# Fitting a Helical Minibinder to a Nematode Protein

How can a small protein cover a surface where oily side chains lie among charged ones? It has to shield the nonpolar groups from water while leaving polar groups with either water or a partner. That is the problem posed by this largely helical site on the T20D4.11-like domain-containing protein of *Caenorhabditis briggsae*.

Target sequence: MRKINTTCTDFLKCATKFKCGRTRKDVEEINKAVTLCDFHAFHLSPGWLDCVEKLDTTCVREWDPFPDLEGTEEENTVKQKEACRNFFGKDNCMEKEMLDMCSLDLWEDIRKHYLATNKVIKACDFD

The binder has 63 residues and meets the site with two helices and their connecting loop.

Starting design: MLTERQRNLFRLFIAVAQALRDIRDSLSERNPGDIGDPDVPEFFAALERYMDETMERADELLR

Predicted complex (target, then binder):
């Protein structure tokens, strides 16, 4: 985990320089990679790590918003549909538990990072 | 539950690595590395290291 944070930080520096003079379409693609780097950095943050250690429930254990899609196309479609229905856990349980056990600020950070990453990956269509 | 957290991190890292690969391919197609701009090869080298580390960490979580 420590190495990935350093690699991500080094990438962010290069991404900033690379954006200069690029087309709008290229800047959008670079920003997708920046979003993914920020997503990884968030999962190394003390706030996330402290919160997730408090959560010892079926909700957290079953929370799988980006599942493995290694089956047939039909199987993957079913998996993806279910993951999108339960993107923040069954019955939105991740929100409820994080507000209860952690904080509103952390829940909003988690929601922001996961929704931004979803847009990059194009896993779920919430619009 | 350290084991379930590790599995969730593995799935996240795999999804991220796949998305990063698509982004690299898209940018590489439109920004060939031999145009005299040193930021181009530096950027792709940094992106490759990040992609490699992401996959390496995912593999470690399976052990």
């Amino acid at each position: 985990m420590r190495k990935i944070n350093t690699t991500c930080t080094d990438f962010l520096k290069c991404a900033t320089k690379f954006k200069c003079g690029r087309t709008r379409k290229d800047v959008e693609e670079i920003n997708k990679a920046v979003t993914l780097c920020d997503f990884h950095a968030f999962h190394l943050s003390p706030g996330w790590l402290d919160c997730v250690e408090k959560l010892d429930t079926t909700c957290v254990r079953e929370w799988d918003p980006f599942p493995d899609l290694e089956g047939t196309e039909e199987e993957n479609t079913v998996k993806q549909k279910e993951a999108c229905r339960n993107f923040f856990g069954k019955d939105n349980c991740m929100e409820k538990e994080m507000l209860d056990m952690c904080s509103l600020d952390l829940w909003e950070d988690i929601r922001k990072h996961y929704l931004a990453t979803n847009k990059v990956i194009k896993a779920c269509d919430f619009d | 539950m350290l084991t379930e957290r590790q599995r969730n991190l593995f799935r996240l890292f795999i999804a991220v690595a796949q998305a990063l690969r698509d982004i690299r391919d898209s940018l590489s197609e439109r920004n060939p590395g031999d145009i005299g701009d040193p930021d181009v090869p530096e950027f792709f080298a940094a992106l490759e290291r990040y992609m490699d580390e992401t996959m390496e960490r995912a593999d470690e979580l399976l052990r």

All structures and outcomes here are computed predictions rather than measurements, and real binding may differ. Each mutant is made from, and compared with, the current lead, which is at first the starting design.

## 1. E4Q

Does E4Q leave the target held more firmly than the current lead does?

No, about as firmly, by prediction. Glu4, early in the binder's first helix, rests against the target's Arg61. Glutamine, similar in size but uncharged, finds no lasting partner, and the binder's Leu9 also leaves target Met1. These contacts seem to matter little, and the change is not kept.

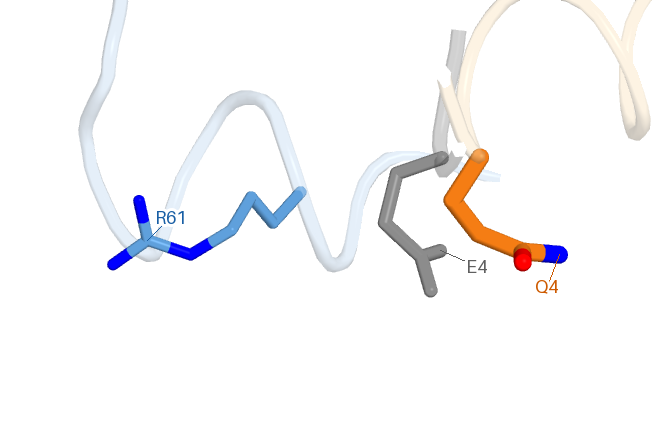
E4Q beside target Arg61, with the old side chain in gray, the new one in orange and target residues in blue. Dashes in these pictures mark polar contacts in a single prediction; only those that persist from model to model count as bonds in the text.

## 2. D39E

How does D39E rate as a change to binding?

Neutral, the prediction suggests. Asp39, in the binder's second helix, only grazes the target's Lys17 and Phe18. The longer glutamate lies against Lys17, but no salt bridge appears, which may be why the extra reach earns nothing. The current lead stands.

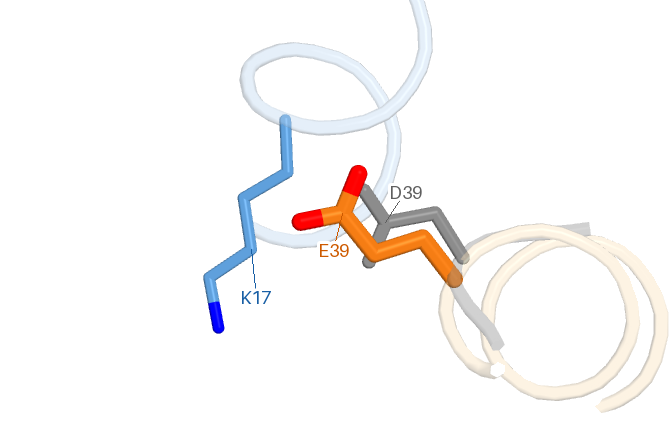
D39E with target Lys17.

## 3. R49N

Should R49N be avoided?

Not necessarily, as its predicted effect is neutral. Arginine and asparagine at this second-helix position both just brush the target's Thr7, so length and charge appear unimportant here. The binder's Leu9 and Phe13 lose touch with target Met1 at no evident cost. Arginine stays.

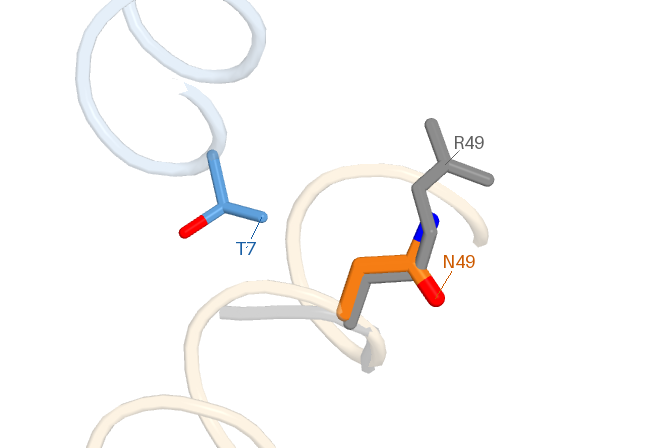
R49N near target Thr7.

## 4. F10I

Were the binder to carry F10I, how would it fare against the current lead?

It is expected to be on par. Phe10, in the binder's first helix, skims the target's Asp68, while isoleucine makes no consistent contact. The ring seems to contribute little, and shifts elsewhere, such as binder Asn8 meeting target Asp64, bring no net gain. The change is set aside.

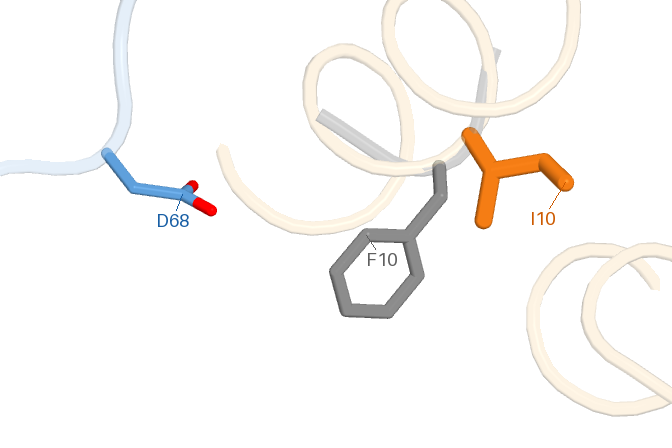
F10I near target Asp68.

## 5. V16I

Is binding lost with V16I?

No, predicted binding is preserved. Val16, in the binder's first helix, sits against the target's Leu36 and His40. Isoleucine keeps both and also reaches target Phe39. There is apparently room for another carbon but no reward for it, so valine remains.

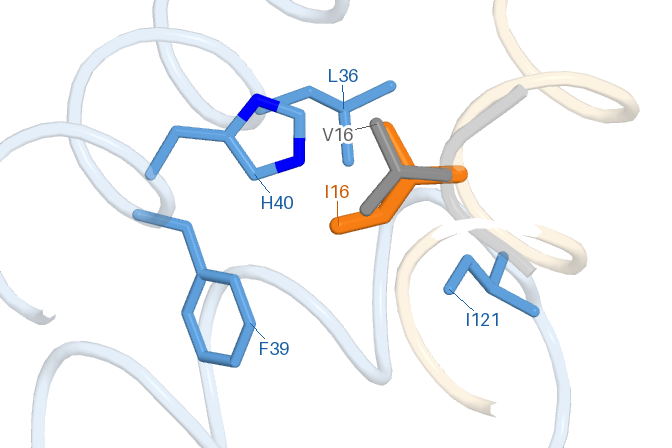
V16I among target Leu36, Phe39, His40 and Ile121.

## 6. L9F

Weaker or stronger: the binder with L9F?

Neither, as modelled. In the first helix, leucine touches the target's Met1, whereas phenylalanine meets its Trp48, Val52 and Trp63. The binder meanwhile loses other contacts, including the salt bridge from its Arg11 to target Asp64. Gains and losses may cancel, and the current lead is unchanged.

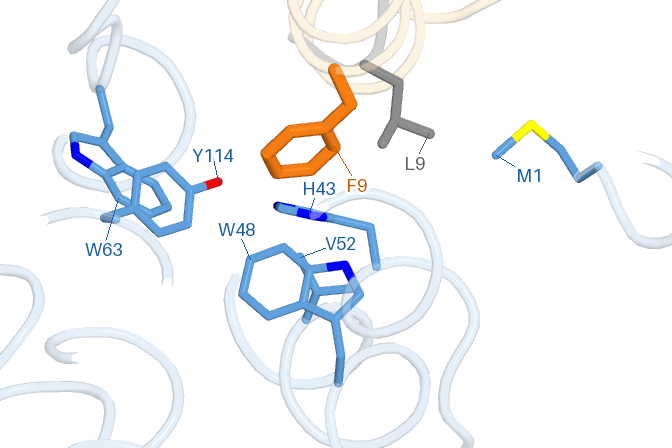
L9F with target residues including Met1, Trp48, Val52 and Trp63.

## 7. L12I

Does L12I give a firmer hold on the target than the current lead has?

No, the computed hold is much the same. Leu12, in the binder's first helix, nestles among the target's Phe39, His43 and Phe66. Isoleucine branches closer to the backbone and gives up Phe66, while binder Tyr50 picks up target Phe11. This aromatic patch seems to accept either shape, and leucine is retained.

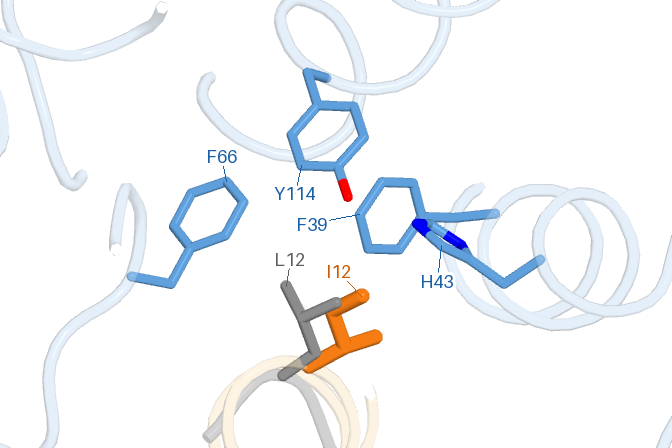
L12I among target Phe39, His43, Phe66 and Tyr114.

## 8. E42F

How would you rate the effect of E42F on binding?

Most likely neutral, going by the prediction. Glu42, in the binder's second helix, leans on the target's Cys14 and forms a salt bridge with its Lys17. Phenylalanine loses the bridge and scarcely reaches Cys14. Salt bridges that compete with water often add little, which may apply here. The change is not adopted.

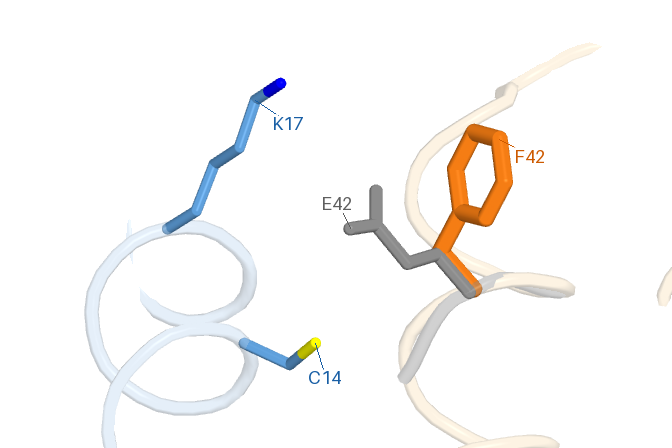
E42F beside target Cys14 and Lys17.

## 9. R11N

Is R11N a change to avoid?

No, it boosts predicted binding. Arg11, in the binder's first helix, lies along the target's loop residues Asp64 and Asp68, forming a salt bridge with Asp64. Asparagine hydrogen-bonds to Asp64 instead and still touches Asp68. Elsewhere, binder Asn8 gains target Asp64, and binder Tyr50 gains target Phe11 while losing its contact with Cys8 and its hydrogen bond to His40.

A short amide may cost less to hold in place than a long, flexible arginine, though the contacts alone do not settle the cause. This mutant becomes the current lead.

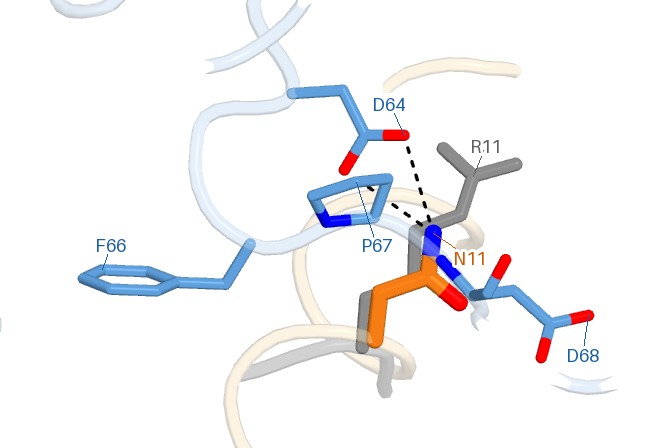
R11N with target Asp64, Phe66, Pro67 and Asp68.

## 10. Y50V

If the binder also carried Y50V, how would it compare with the current lead?

It is predicted to fare far better. Tyr50, in the binder's second helix, presses against the target's Phe11 and Cys37 and hydrogen-bonds to the backbone of its Leu36 and Cys37. Valine keeps the nonpolar contacts and gives up the hydrogen bonds. Farther off, binder Glu4 and Arg5 gain contact with target Glu62 and Glu53, respectively.

Plausibly, a compact nonpolar group fits this spot without crowding it or burying a hydroxyl. Y50V joins R11N in the current lead.

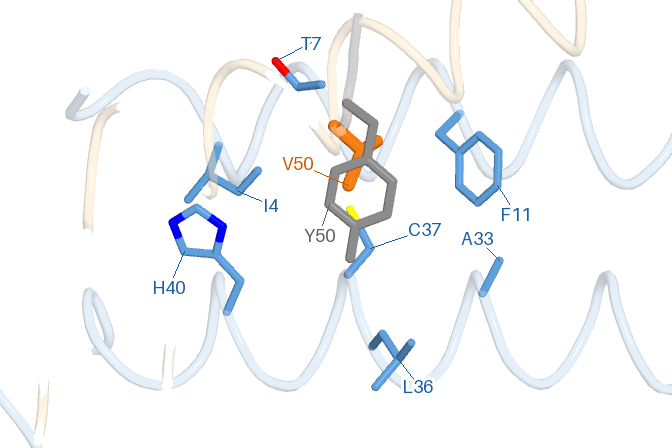
Y50V with target residues including Phe11, Leu36, Cys37 and His40.

## 11. E53A

Is any binding lost with E53A?

Yes, predicted binding declines. The binder's Glu53, in its second helix, hydrogen-bonds to the target's Thr7 and to the backbone of its Ile4. Alanine still touches both residues, but its methyl group cannot make those bonds. That probably explains the decline, which comes despite a new salt bridge from binder Glu56 to target Lys3. Glutamate stays.

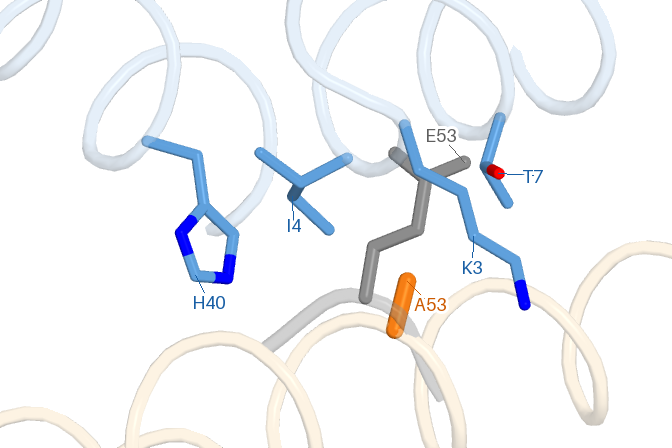
E53A with target Lys3, Ile4, Thr7 and His40.

## 12. S26T

Is the binder weaker or stronger with S26T?

Neither, according to the prediction. Ser26, in the binder's first helix, hardly reaches the target's Glu29, and threonine's added methyl makes fuller contact. The binder's Arg5, however, loses hydrogen bonds to the target backbone at Val52 and Leu55. With no net benefit, the current lead stands.

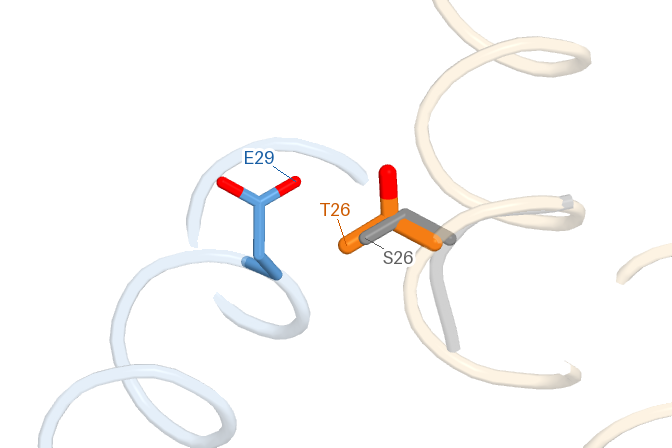
S26T beside target Glu29.

## 13. E60L

Would E60L leave the target more firmly bound than it is by the current lead?

No, less firmly, as modelled. Glu60, near the end of the binder's second helix, touches the target's Met1, while leucine finds no stable partner. Binder Arg5 also parts from target Glu53. An acid may suit the target's positively charged amino-terminal stretch better than an unpartnered oily group, though the contacts offer thin evidence. The change is dropped.

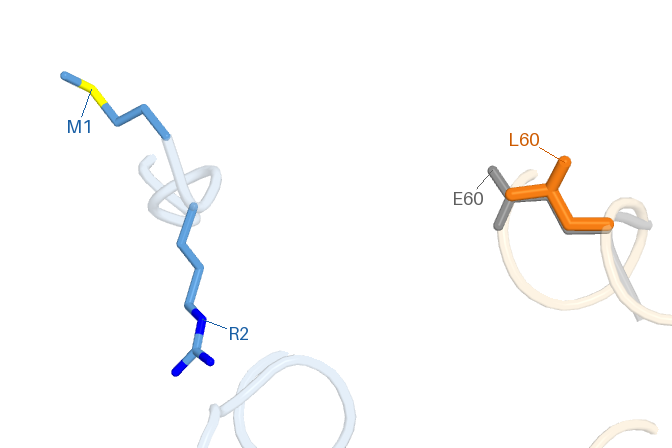
E60L near target Met1 and Arg2.

## 14. I23A

How does I23A rate for binding?

Very harmful, the prediction indicates. Ile23, in the binder's first helix, fits against Glu29, Lys32 and Ala33 on a target helix. Alanine makes only glancing contact with Glu29 and Ala33, and binder Phe44 loses target Phe18. Even charged residues have nonpolar stems, and removing the bulk that covers them probably leaves a gap. Isoleucine is kept.

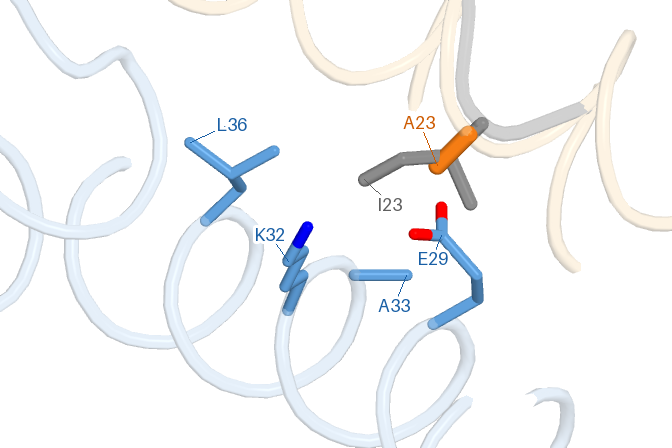
I23A with target Glu29, Lys32, Ala33 and Leu36.

## 15. V50T

Should a designer avoid V50T?

Yes, predicted binding drops sharply. Threonine has nearly the shape of the binder's Val50, with a hydroxyl replacing one methyl. It keeps the target's Cys37 but loses Phe11, and the distant contacts with target Glu62 and Glu53 loosen. Since tyrosine also does far worse than valine, this position appears to need a side chain that is both compact and nonpolar. Valine remains.

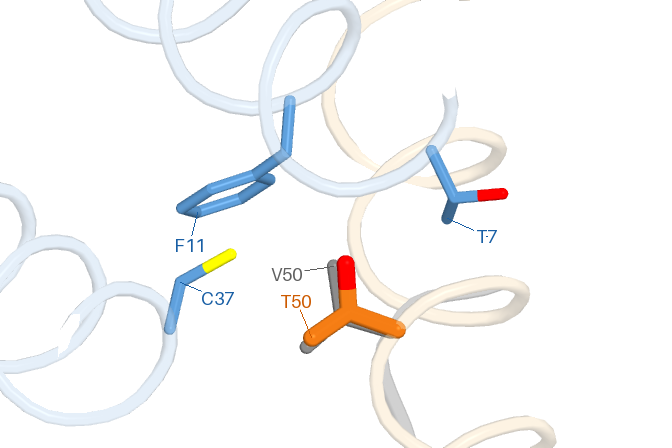
V50T among target Thr7, Phe11 and Cys37.

## 16. R30K

Were the binder to carry R30K, how would it stand relative to the current lead?

About level, by prediction. Arg30, at the end of the binder's first helix, forms a salt bridge with the target's Asp26 but also lies against its like-charged Lys25. Lysine keeps the bridge and clears Lys25, so reduced repulsion may offset lost contact. The change is not carried forward.

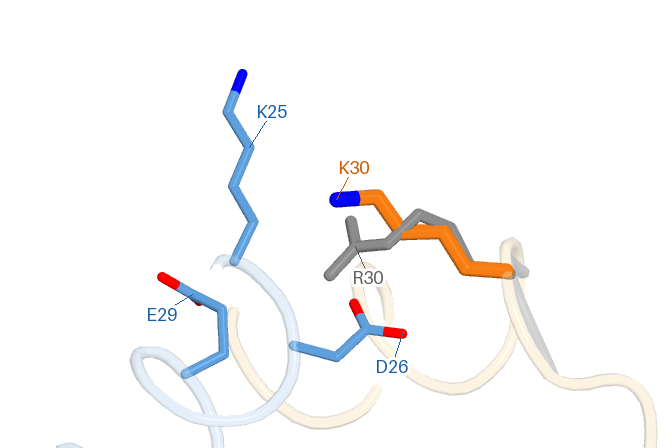
R30K with target Lys25, Asp26 and Glu29.

## What this target wants from a binder

The best design overall carries R11N and Y50V. It is predicted to bind far better than the starting design, and its interface is modelled with confidence.

Final design: MLTERQRNLFNLFIAVAQALRDIRDSLSERNPGDIGDPDVPEFFAALERVMDETMERADELLR

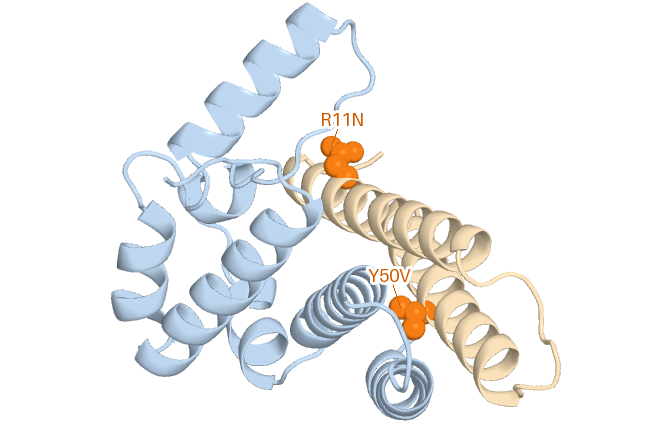
The whole final complex, with the target in pale blue, the binder in pale orange and the side chains changed by R11N and Y50V as orange spheres.

The predictions favor a compact nonpolar side chain at binder position 50, against target Phe11 and Cys37, and hydrophobic bulk at position 23, against target Glu29, Lys32 and Ala33. Binder positions 12 and 16 extend this nonpolar face and tolerate isoleucine. The binder's Leu20, Leu27, Phe43 and Leu47 also line it, though their importance is untested.

Among the binder's polar positions, the predictions favor Glu53 for hydrogen bonds to target Ile4 and Thr7, and Glu60 beside target Met1. They also prefer asparagine to arginine at position 11, facing the target's acidic loop, although its hydrogen bond to Asp64 is not evident in the final complex.

They argue against tyrosine or threonine at binder position 50, alanine at 23 or 53, and leucine at 60. Extra contact alone, as at positions 16, 26 and 39, brings no expected gain in binding.